The target is an HTH hxlR-type domain-containing protein.

Target sequence: MTDDVFLADCRARLGFDLLSNTWNAVVLWALRDGPRRPVELTERIGGISSKVLTETLRRLQFNGLVARQVRADAPSRVEYQLTDLGRTLLAPIGAVGVWAFENGDDVMAAQEASCTPGTPASESPPTR

Starting minibinder: GDEEFKRAVLALAARMDDEELEGFMGYAFLAMLSQLRNLREVEAELGSGGATEEEVERARAFFEKYKRLFEIVKEYYKERREARAAQ

Backbone model:
């Protein structure tokens, strides 16, 4: 019997997978105040395509984090809302916020240095 | 413009308790990183002909907007934490 214990098979992986696609967290947060239609989410989030939003919502629904509702008085109108399980991820998003408060500028500085064309030569020797 | 955007963001942040504000910061930071990743992907597609300069400019504008959002929320959080520590 092979006991295949990888990070992919532990409970920590579930949290990591759900937050590793940053659109997941963005959409979950956008739903924190109540049900939203997809067009409302596109407007609130900005920079997300309808295709990416649809895929994100389907993934979140599959994982039990959002619920899709068809309104009885407007059956062509679909809304999404957080489930109780989905709401539990708002606290981890807050933990990222605190971490980003302390460290986000360093992350951005590193990103900008990597993207600068013709990066100035460092006086320090390269790490081998 | 920017002053109107900042005013709107601060109005929202002022209604949040500490946990909500921390979540707002997390959202802004993650959205900023998502937009930066999107911008880099679109820029790479420009070189191969898979994207237009207009698409790159639009992606950059979204990145800059979320970067600005994160900056505003972070500064407000700092100021609120400092004000409470002074009591």
């Amino acid at each position: 019997m092979t006991d295949d214990v990888f990070l992919a098979d532990c409970r920590a992986r579930l949290g990591f997978d759900l937050l590793s696609n940053t659109w997941n967290a963005v959409v979950l947060w956008a739903l924190r105040d109540g049900p939203r239609r997809p067009v409302e989410l596109t407007e609130r989030i900005g920079g997300i395509s309808s295709k990416v939003l649809t895929e994100t919502l389907r993934r979140l629904q599959f994982n039990g984090l959002v619920a899709r509702q068809v309104r009885a008085d407007a059956p062509s109108r679909v809304e999404y809302q957080l489930t109780d399980l989905g709401r539990t991820l708002l606290a981890p998003i807050g933990a990222v916020g605190v971490w980003a408060f302390e460290n986000g500028d360093d992350v951005m500085a590193a990103q900008e240095a990597s993207c600068t064309p013709g990066t100035p030569a460092s006086e320090s020797p390269p790490t081998r | 413009g920017d002053e109107e955007f900042k005013r709107a963001v601060l109005a929202l942040a002022a209604r949040m308790d500490d946990e909500e504000l921390e979540g707002f910061m997390g959202y802004a930071f993650l959205a900023m990183l998502s937009q930066l990743r999107n911008l880099r992907e679109v820029e790479a597609e420009l070189g191969s002909g898979g994207a237009t300069e207009e698409e790159v400019e639009r992606a950059r504008a979204f990145f800059e907007k979320y970067k600005r959002l994160f900056e505003i929320v972070k500064e407000y959080y700092k100021e609120r934490r400092e004000a409470r520590a002074a009591q």

All structures and binding outcomes here are computed predictions, not measurements.

Trial 1 makes M25->R in the binder's second helix, where the methionine rests against target G97 and F101. Against the baseline, the best design so far, the mutation likely loses on binding by a wide margin. The variant cannot be placed reliably on the target, and it is dropped. A charged side chain probably fits poorly on this nonpolar patch.

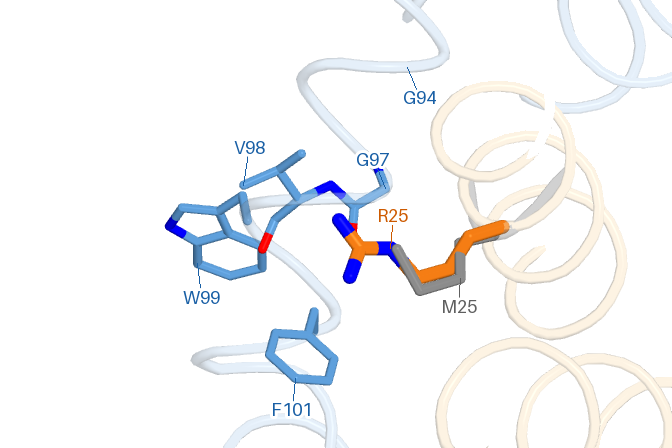
M25->R laid onto the earlier design's pose near target G97, V98 and F101, with the old side chain in gray, the new one in orange and target residues in blue. Throughout, dashed lines are the polar contacts of just the one model drawn; the description keeps to bonds found in a majority of the models.

Trial 2 pairs G26->L with R40->S, both in helix 2. The glycine grazes target I93, V96 and G97, while the arginine hydrogen-bonds to target Q111 and touches C115. The variant is predicted to perform far worse than the baseline, with no convincing bound arrangement. Leucine may crowd a spot where glycine lets the helices approach closely, but losing the arginine's contacts could also matter.

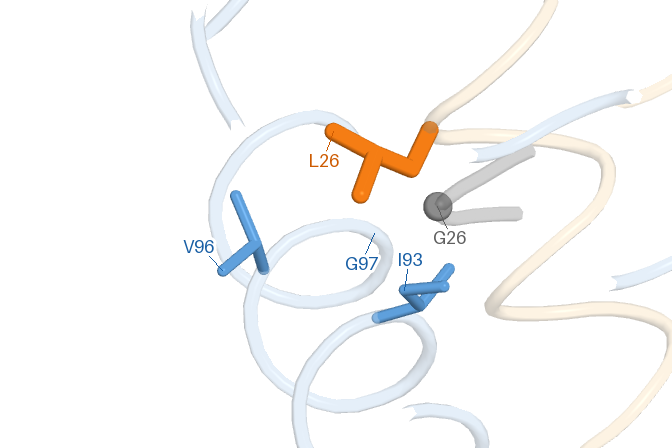
G26->L beside target I93, V96 and G97.

Trial 3 changes two aromatics, with Y27->W in helix 2 and F70->L in helix 3. The tyrosine lies against target V26 and W29, and the phenylalanine against target A100. With both installed, the design is expected to be a much inferior binder. Its position on the target becomes uncertain. A larger ring could clash at one site, or a smaller side chain could leave a gap at the other.

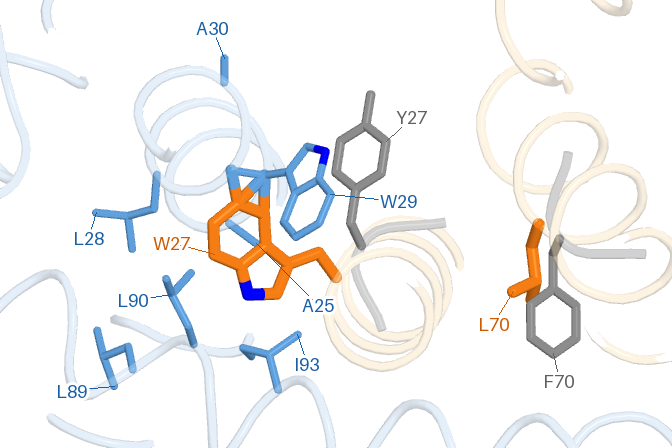
Y27->W and F70->L, with target residues including A25, W29 and I93.

Trial 4 replaces two helix 2 glutamates through E20->I and E22->I. Binder E20 only brushes target W29, while E22 sits against target G94 and V98. The result is likely a far poorer binder than the baseline. No dependable complex emerges to explain why, though extra hydrophobic surface is evidently not enough here.

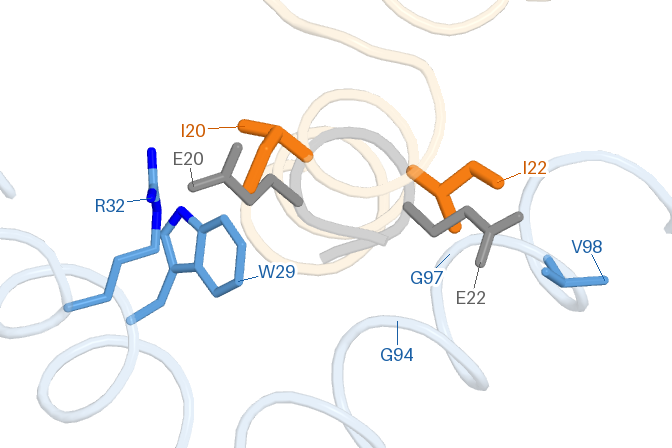
E20->I and E22->I near target W29, R32, G94 and V98.

Trial 5 tests L30->W in the middle of helix 2, where the leucine contacts target T22 and V96. The mutation is predicted to reduce affinity, and the binding geometry is left unresolved. Tryptophan is plausibly too bulky for the space that leucine fills.

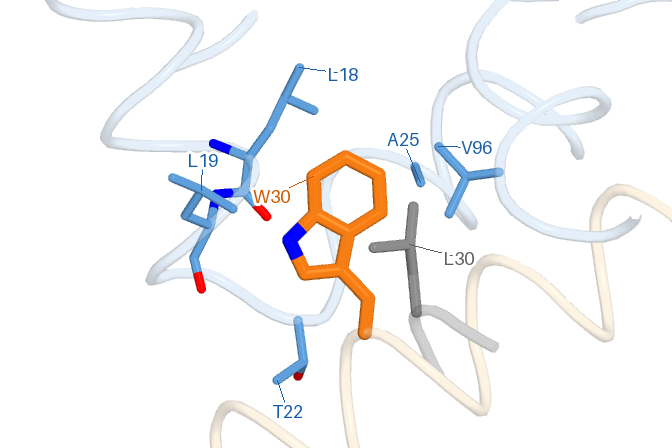
L30->W among target L19, T22, A25 and V96.

Trial 6 combines E22->A and Y27->E, altering the side chains that meet target G94 and V98 and target V26 and W29, respectively. Once both are made, the modelled interaction is undermined, and there are no trustworthy new contacts to inspect. Swapping an aromatic ring for a charge beside nonpolar residues is a reasonable suspect, although the alanine may contribute.

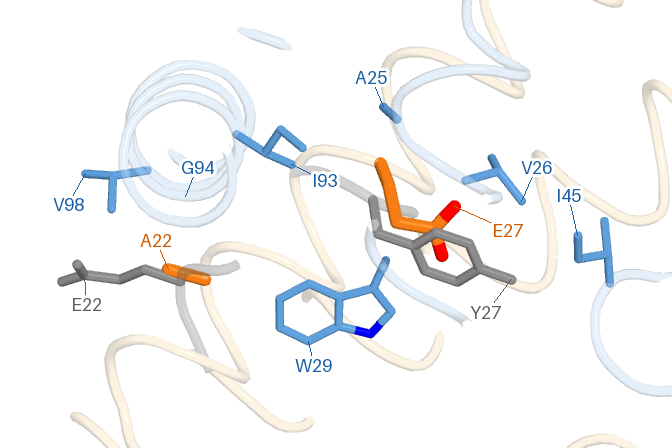
E22->A and Y27->E with target V26, W29, G94 and V98.

Trial 7 makes K67->R in helix 3, where the lysine has only a glancing contact with target E112. Against the baseline, it likely ties on binding. The arginine finds no consistent partner, suggesting that this position contributes little. A salt bridge appears elsewhere, between binder E20 and target R32, but brings no clear benefit, and the mutation is not kept.

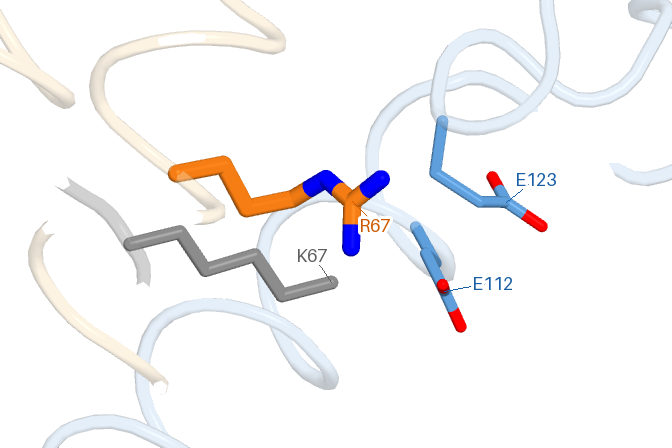
K67->R with target E112 and E123.

Trial 8 joins Y27->L to K74->W. The tyrosine covers target V26 and W29, while the helix 3 lysine leans on target F101 and forms a salt bridge with D105. In the prediction, this variant performs far worse than the baseline and has no well-defined binding mode. Losing the ring, the charge pair or both could be responsible. The starting design remains the baseline.

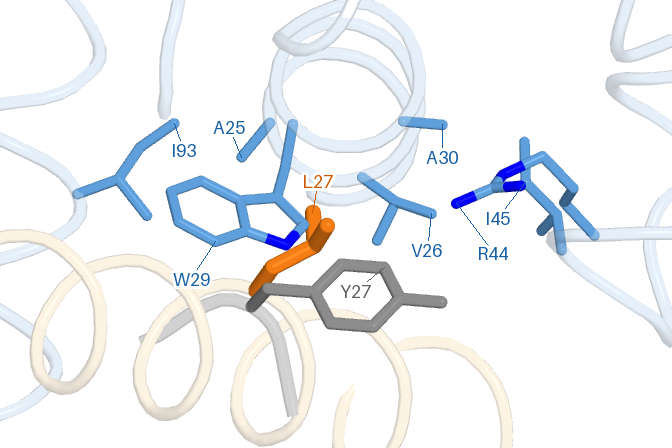
Y27->L laid onto the earlier design's pose, near target V26, W29 and I45.

Trial 9 introduces E22->P and F29->W in helix 2. The glutamate touches target G94 and V98, and the phenylalanine sits among target W99, A100, G104 and V107. With these installed, the design is expected to be a superior binder, and it becomes the baseline.

Proline keeps the same partners as glutamate, and its uncharged ring may suit them better. It also sits near the start of the helix, where proline is more easily tolerated. The binder's new W29 retains target A100, G104 and V107 and trades W99 for M108, perhaps covering this nonpolar surface more fully. Binder Q35 also gains contact with target G47. Neither mutation is tested alone, so the credit cannot be divided.

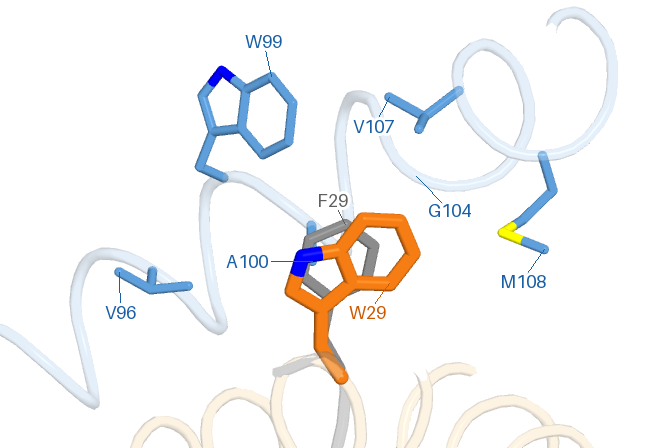
Binder F29->W among target W99, A100, G104, V107 and M108.

Trial 10 makes Q35->M farther along helix 2. The glutamine hydrogen-bonds to the backbone of G46 and touches G47, both in a target loop. This is likely a better binder than the baseline, and the mutation carries forward. Methionine gives up the hydrogen bond but lies against target W23 as well as G47. That new nonpolar contact may outweigh both the missing bond and a contact lost between binder M32 and target M108.

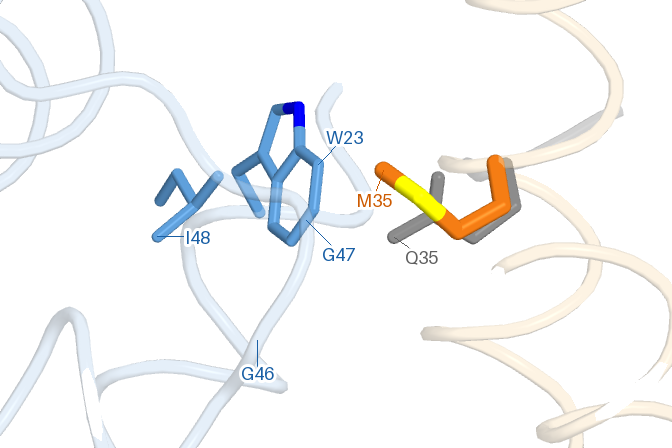
Q35->M beside target W23, G46, G47 and I48.

Trial 11 couples L30->V with R81->L. Binder L30 contacts target T22 and V96, and R81, in helix 3, rests on target F101 in the current baseline. The pair is predicted to reduce affinity sharply and is discarded. Binder L81 still reaches target F101, but V30 only skims target L19, A25 and V96. Looser packing at position 30 is the likelier cause, though it is not isolated. Together with L30->W, this suggests a site sized for leucine.

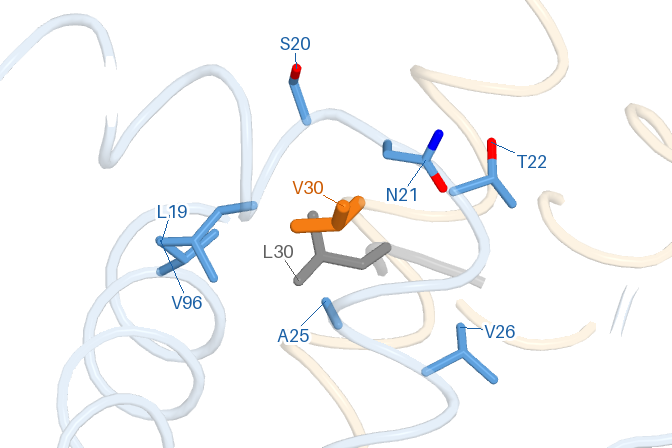
L30->V near target L19, T22, A25 and V96.

Trial 12 revisits K67->R on the updated baseline, where the lysine has no persistent target contact. Once the mutation is made, the computed interaction is preserved at about the same strength. Arginine merely brushes target E112, probably too lightly to matter, and the lysine stays.

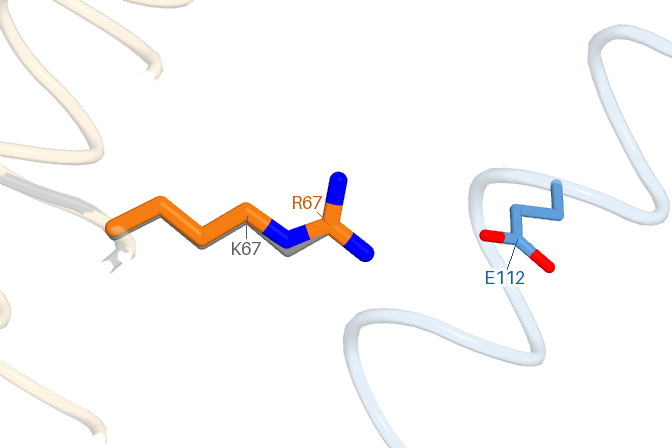
K67->R beside target E112.

Trial 13 makes L12->E in helix 1 and E64->L in helix 3. Neither original residue engages the target consistently. Against the baseline, the pair likely wins on binding, and both mutations are kept. Binder E12 now forms a salt bridge with target R32, while L64 remains out of steady contact. The new charge pair is the most visible explanation, but leucine could help indirectly, for example by stabilizing its helix.

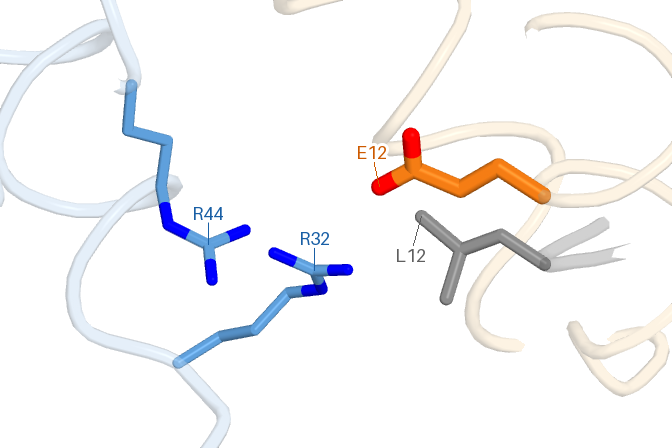
L12->E with target R32 and R44.

Trial 14 tries L64->N and K78->F in helix 3. The leucine has no regular partner on the target, and the lysine lies along target F101. The variant is predicted to perform worse than the baseline and is set aside. Binder F78 still meets target F101 and N64 gains no partner, so the contacts do not explain the loss. Asparagine's weak preference for helices is one possibility.

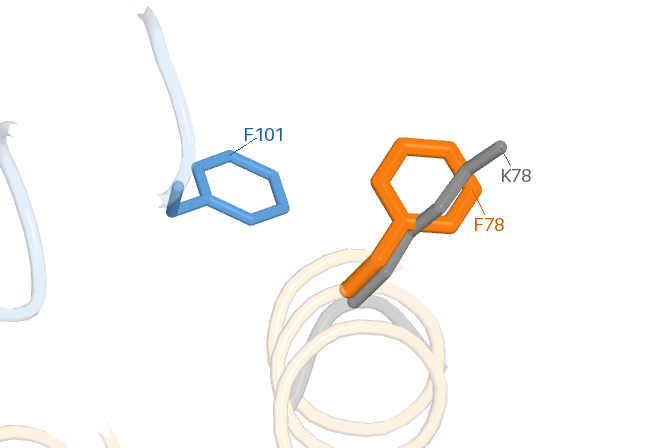
K78->F next to target F101.

Trial 15 makes M35->N, replacing the methionine that contacts target W23 and G47. With asparagine installed, the design is expected to be a superior binder, and it takes over as the baseline.

Binder N35 hydrogen-bonds to the backbone of target G46, as the original glutamine does. Nearby, binder A31 now meets target V26 and binder N38 bonds to the backbone of target G47, while binder Y66 loses its bond to the backbone of target I45. Since methionine outperforms glutamine, the bond to G46 alone is unlikely to explain the gain. The shorter amide may let this stretch of the binder settle closer to the target.

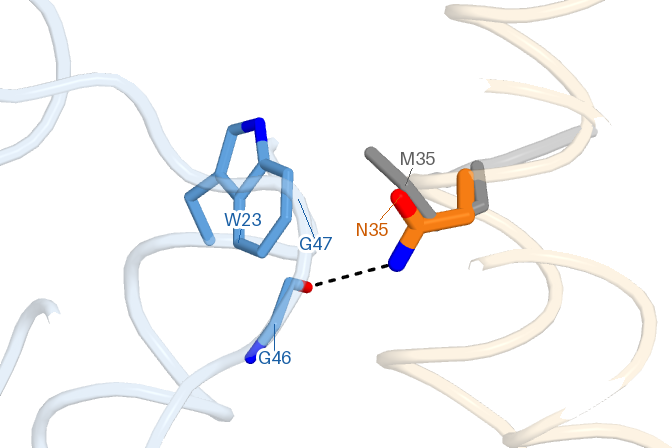
M35->N beside target W23, G46 and G47.

Trial 16 tests K74->W by itself, replacing the lysine that touches target F101 and pairs with D105. It is likely a poorer binder than the baseline, so the lysine is retained. Tryptophan keeps contact with target F101 and adds a hydrogen bond to its backbone, but the salt bridge is gone. The charge pair seems to be worth more than what the ring offers.

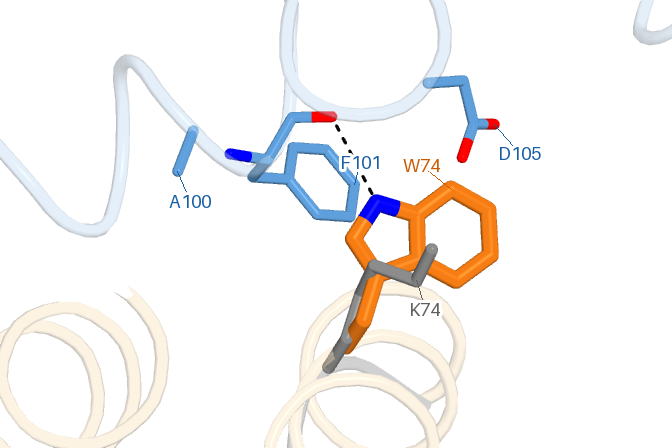
K74->W with target A100, F101 and D105.

Trial 17 makes N38->E in helix 2, where the asparagine hydrogen-bonds to the backbone of target G47. The mutation is predicted to lower affinity and is not adopted. Glutamate loses that bond and makes only faint contact with target W23. Its side chain is longer and, when charged, cannot donate a hydrogen bond, either of which could spoil the fit to the loop.

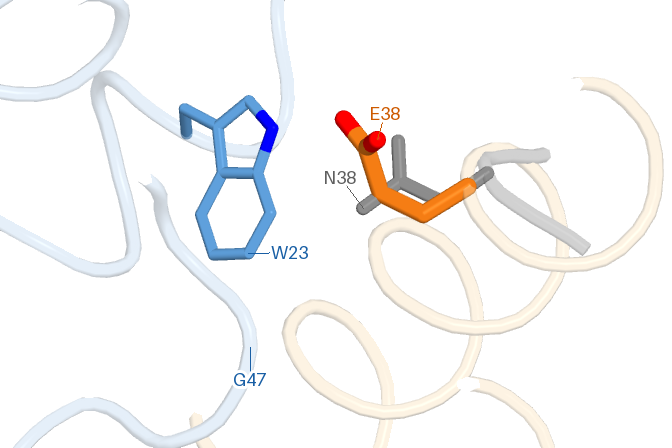
N38->E near target W23 and G47.

Trial 18 makes L33->F at a helix 2 position with no lasting target contact. Once it is made, the modelled interaction stays about as strong as in the baseline. Phenylalanine reaches target Q111, while binder R81 loses touch with target F101. The two changes may offset each other, and the leucine stays.

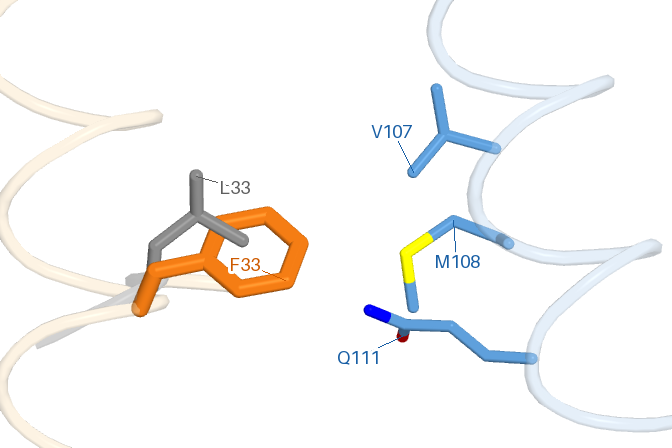
L33->F with target V107, M108 and Q111.

The best design overall comes from trial 15. It carries L12->E, E22->P, F29->W, Q35->N and E64->L, has a confidently modelled interface, and is predicted to bind far better than the starting design.

Final sequence: GDEEFKRAVLAEAARMDDEELPGFMGYAWLAMLSNLRNLREVEAELGSGGATEEEVERARAFFLKYKRLFEIVKEYYKERREARAAQ

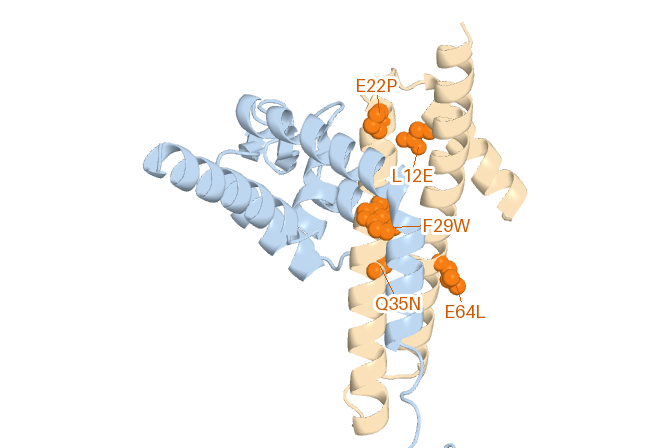
The whole final complex, with the target in pale blue, the binder in pale orange and the side chains that differ from the start as orange spheres.

For this target, the predictions favor a closely fitted, mostly nonpolar face on binder helix 2. That means M25 against target G97 and F101, Y27 against target V26 and W29, and a leucine at position 30 against target T22 and V96. Binder P22 and W29 are favored as a pair, with the proline on target G94 and V98 and the tryptophan on target A100, G104, V107 and M108.

Around that core, the predictions favor specific polar partners. Short amides at binder positions 35 and 38 bond to the backbone of the target's G46 and G47 loop. Binder K74 supplies a positive charge for target D105 and joins binder Y77, K78 and R81 around target F101. A glutamate at binder position 12, introduced together with L64, pairs with target R32 and R44 in the final model.

The predictions argue against arginine at binder position 25, tryptophan at 30 or 74, and glutamate at 38. Enlarging binder G26, replacing Y27 or shrinking L30 also looks risky, although that evidence comes only from paired mutations. At the fringe of the interface, K67->R and L33->F offer no clear predicted gain.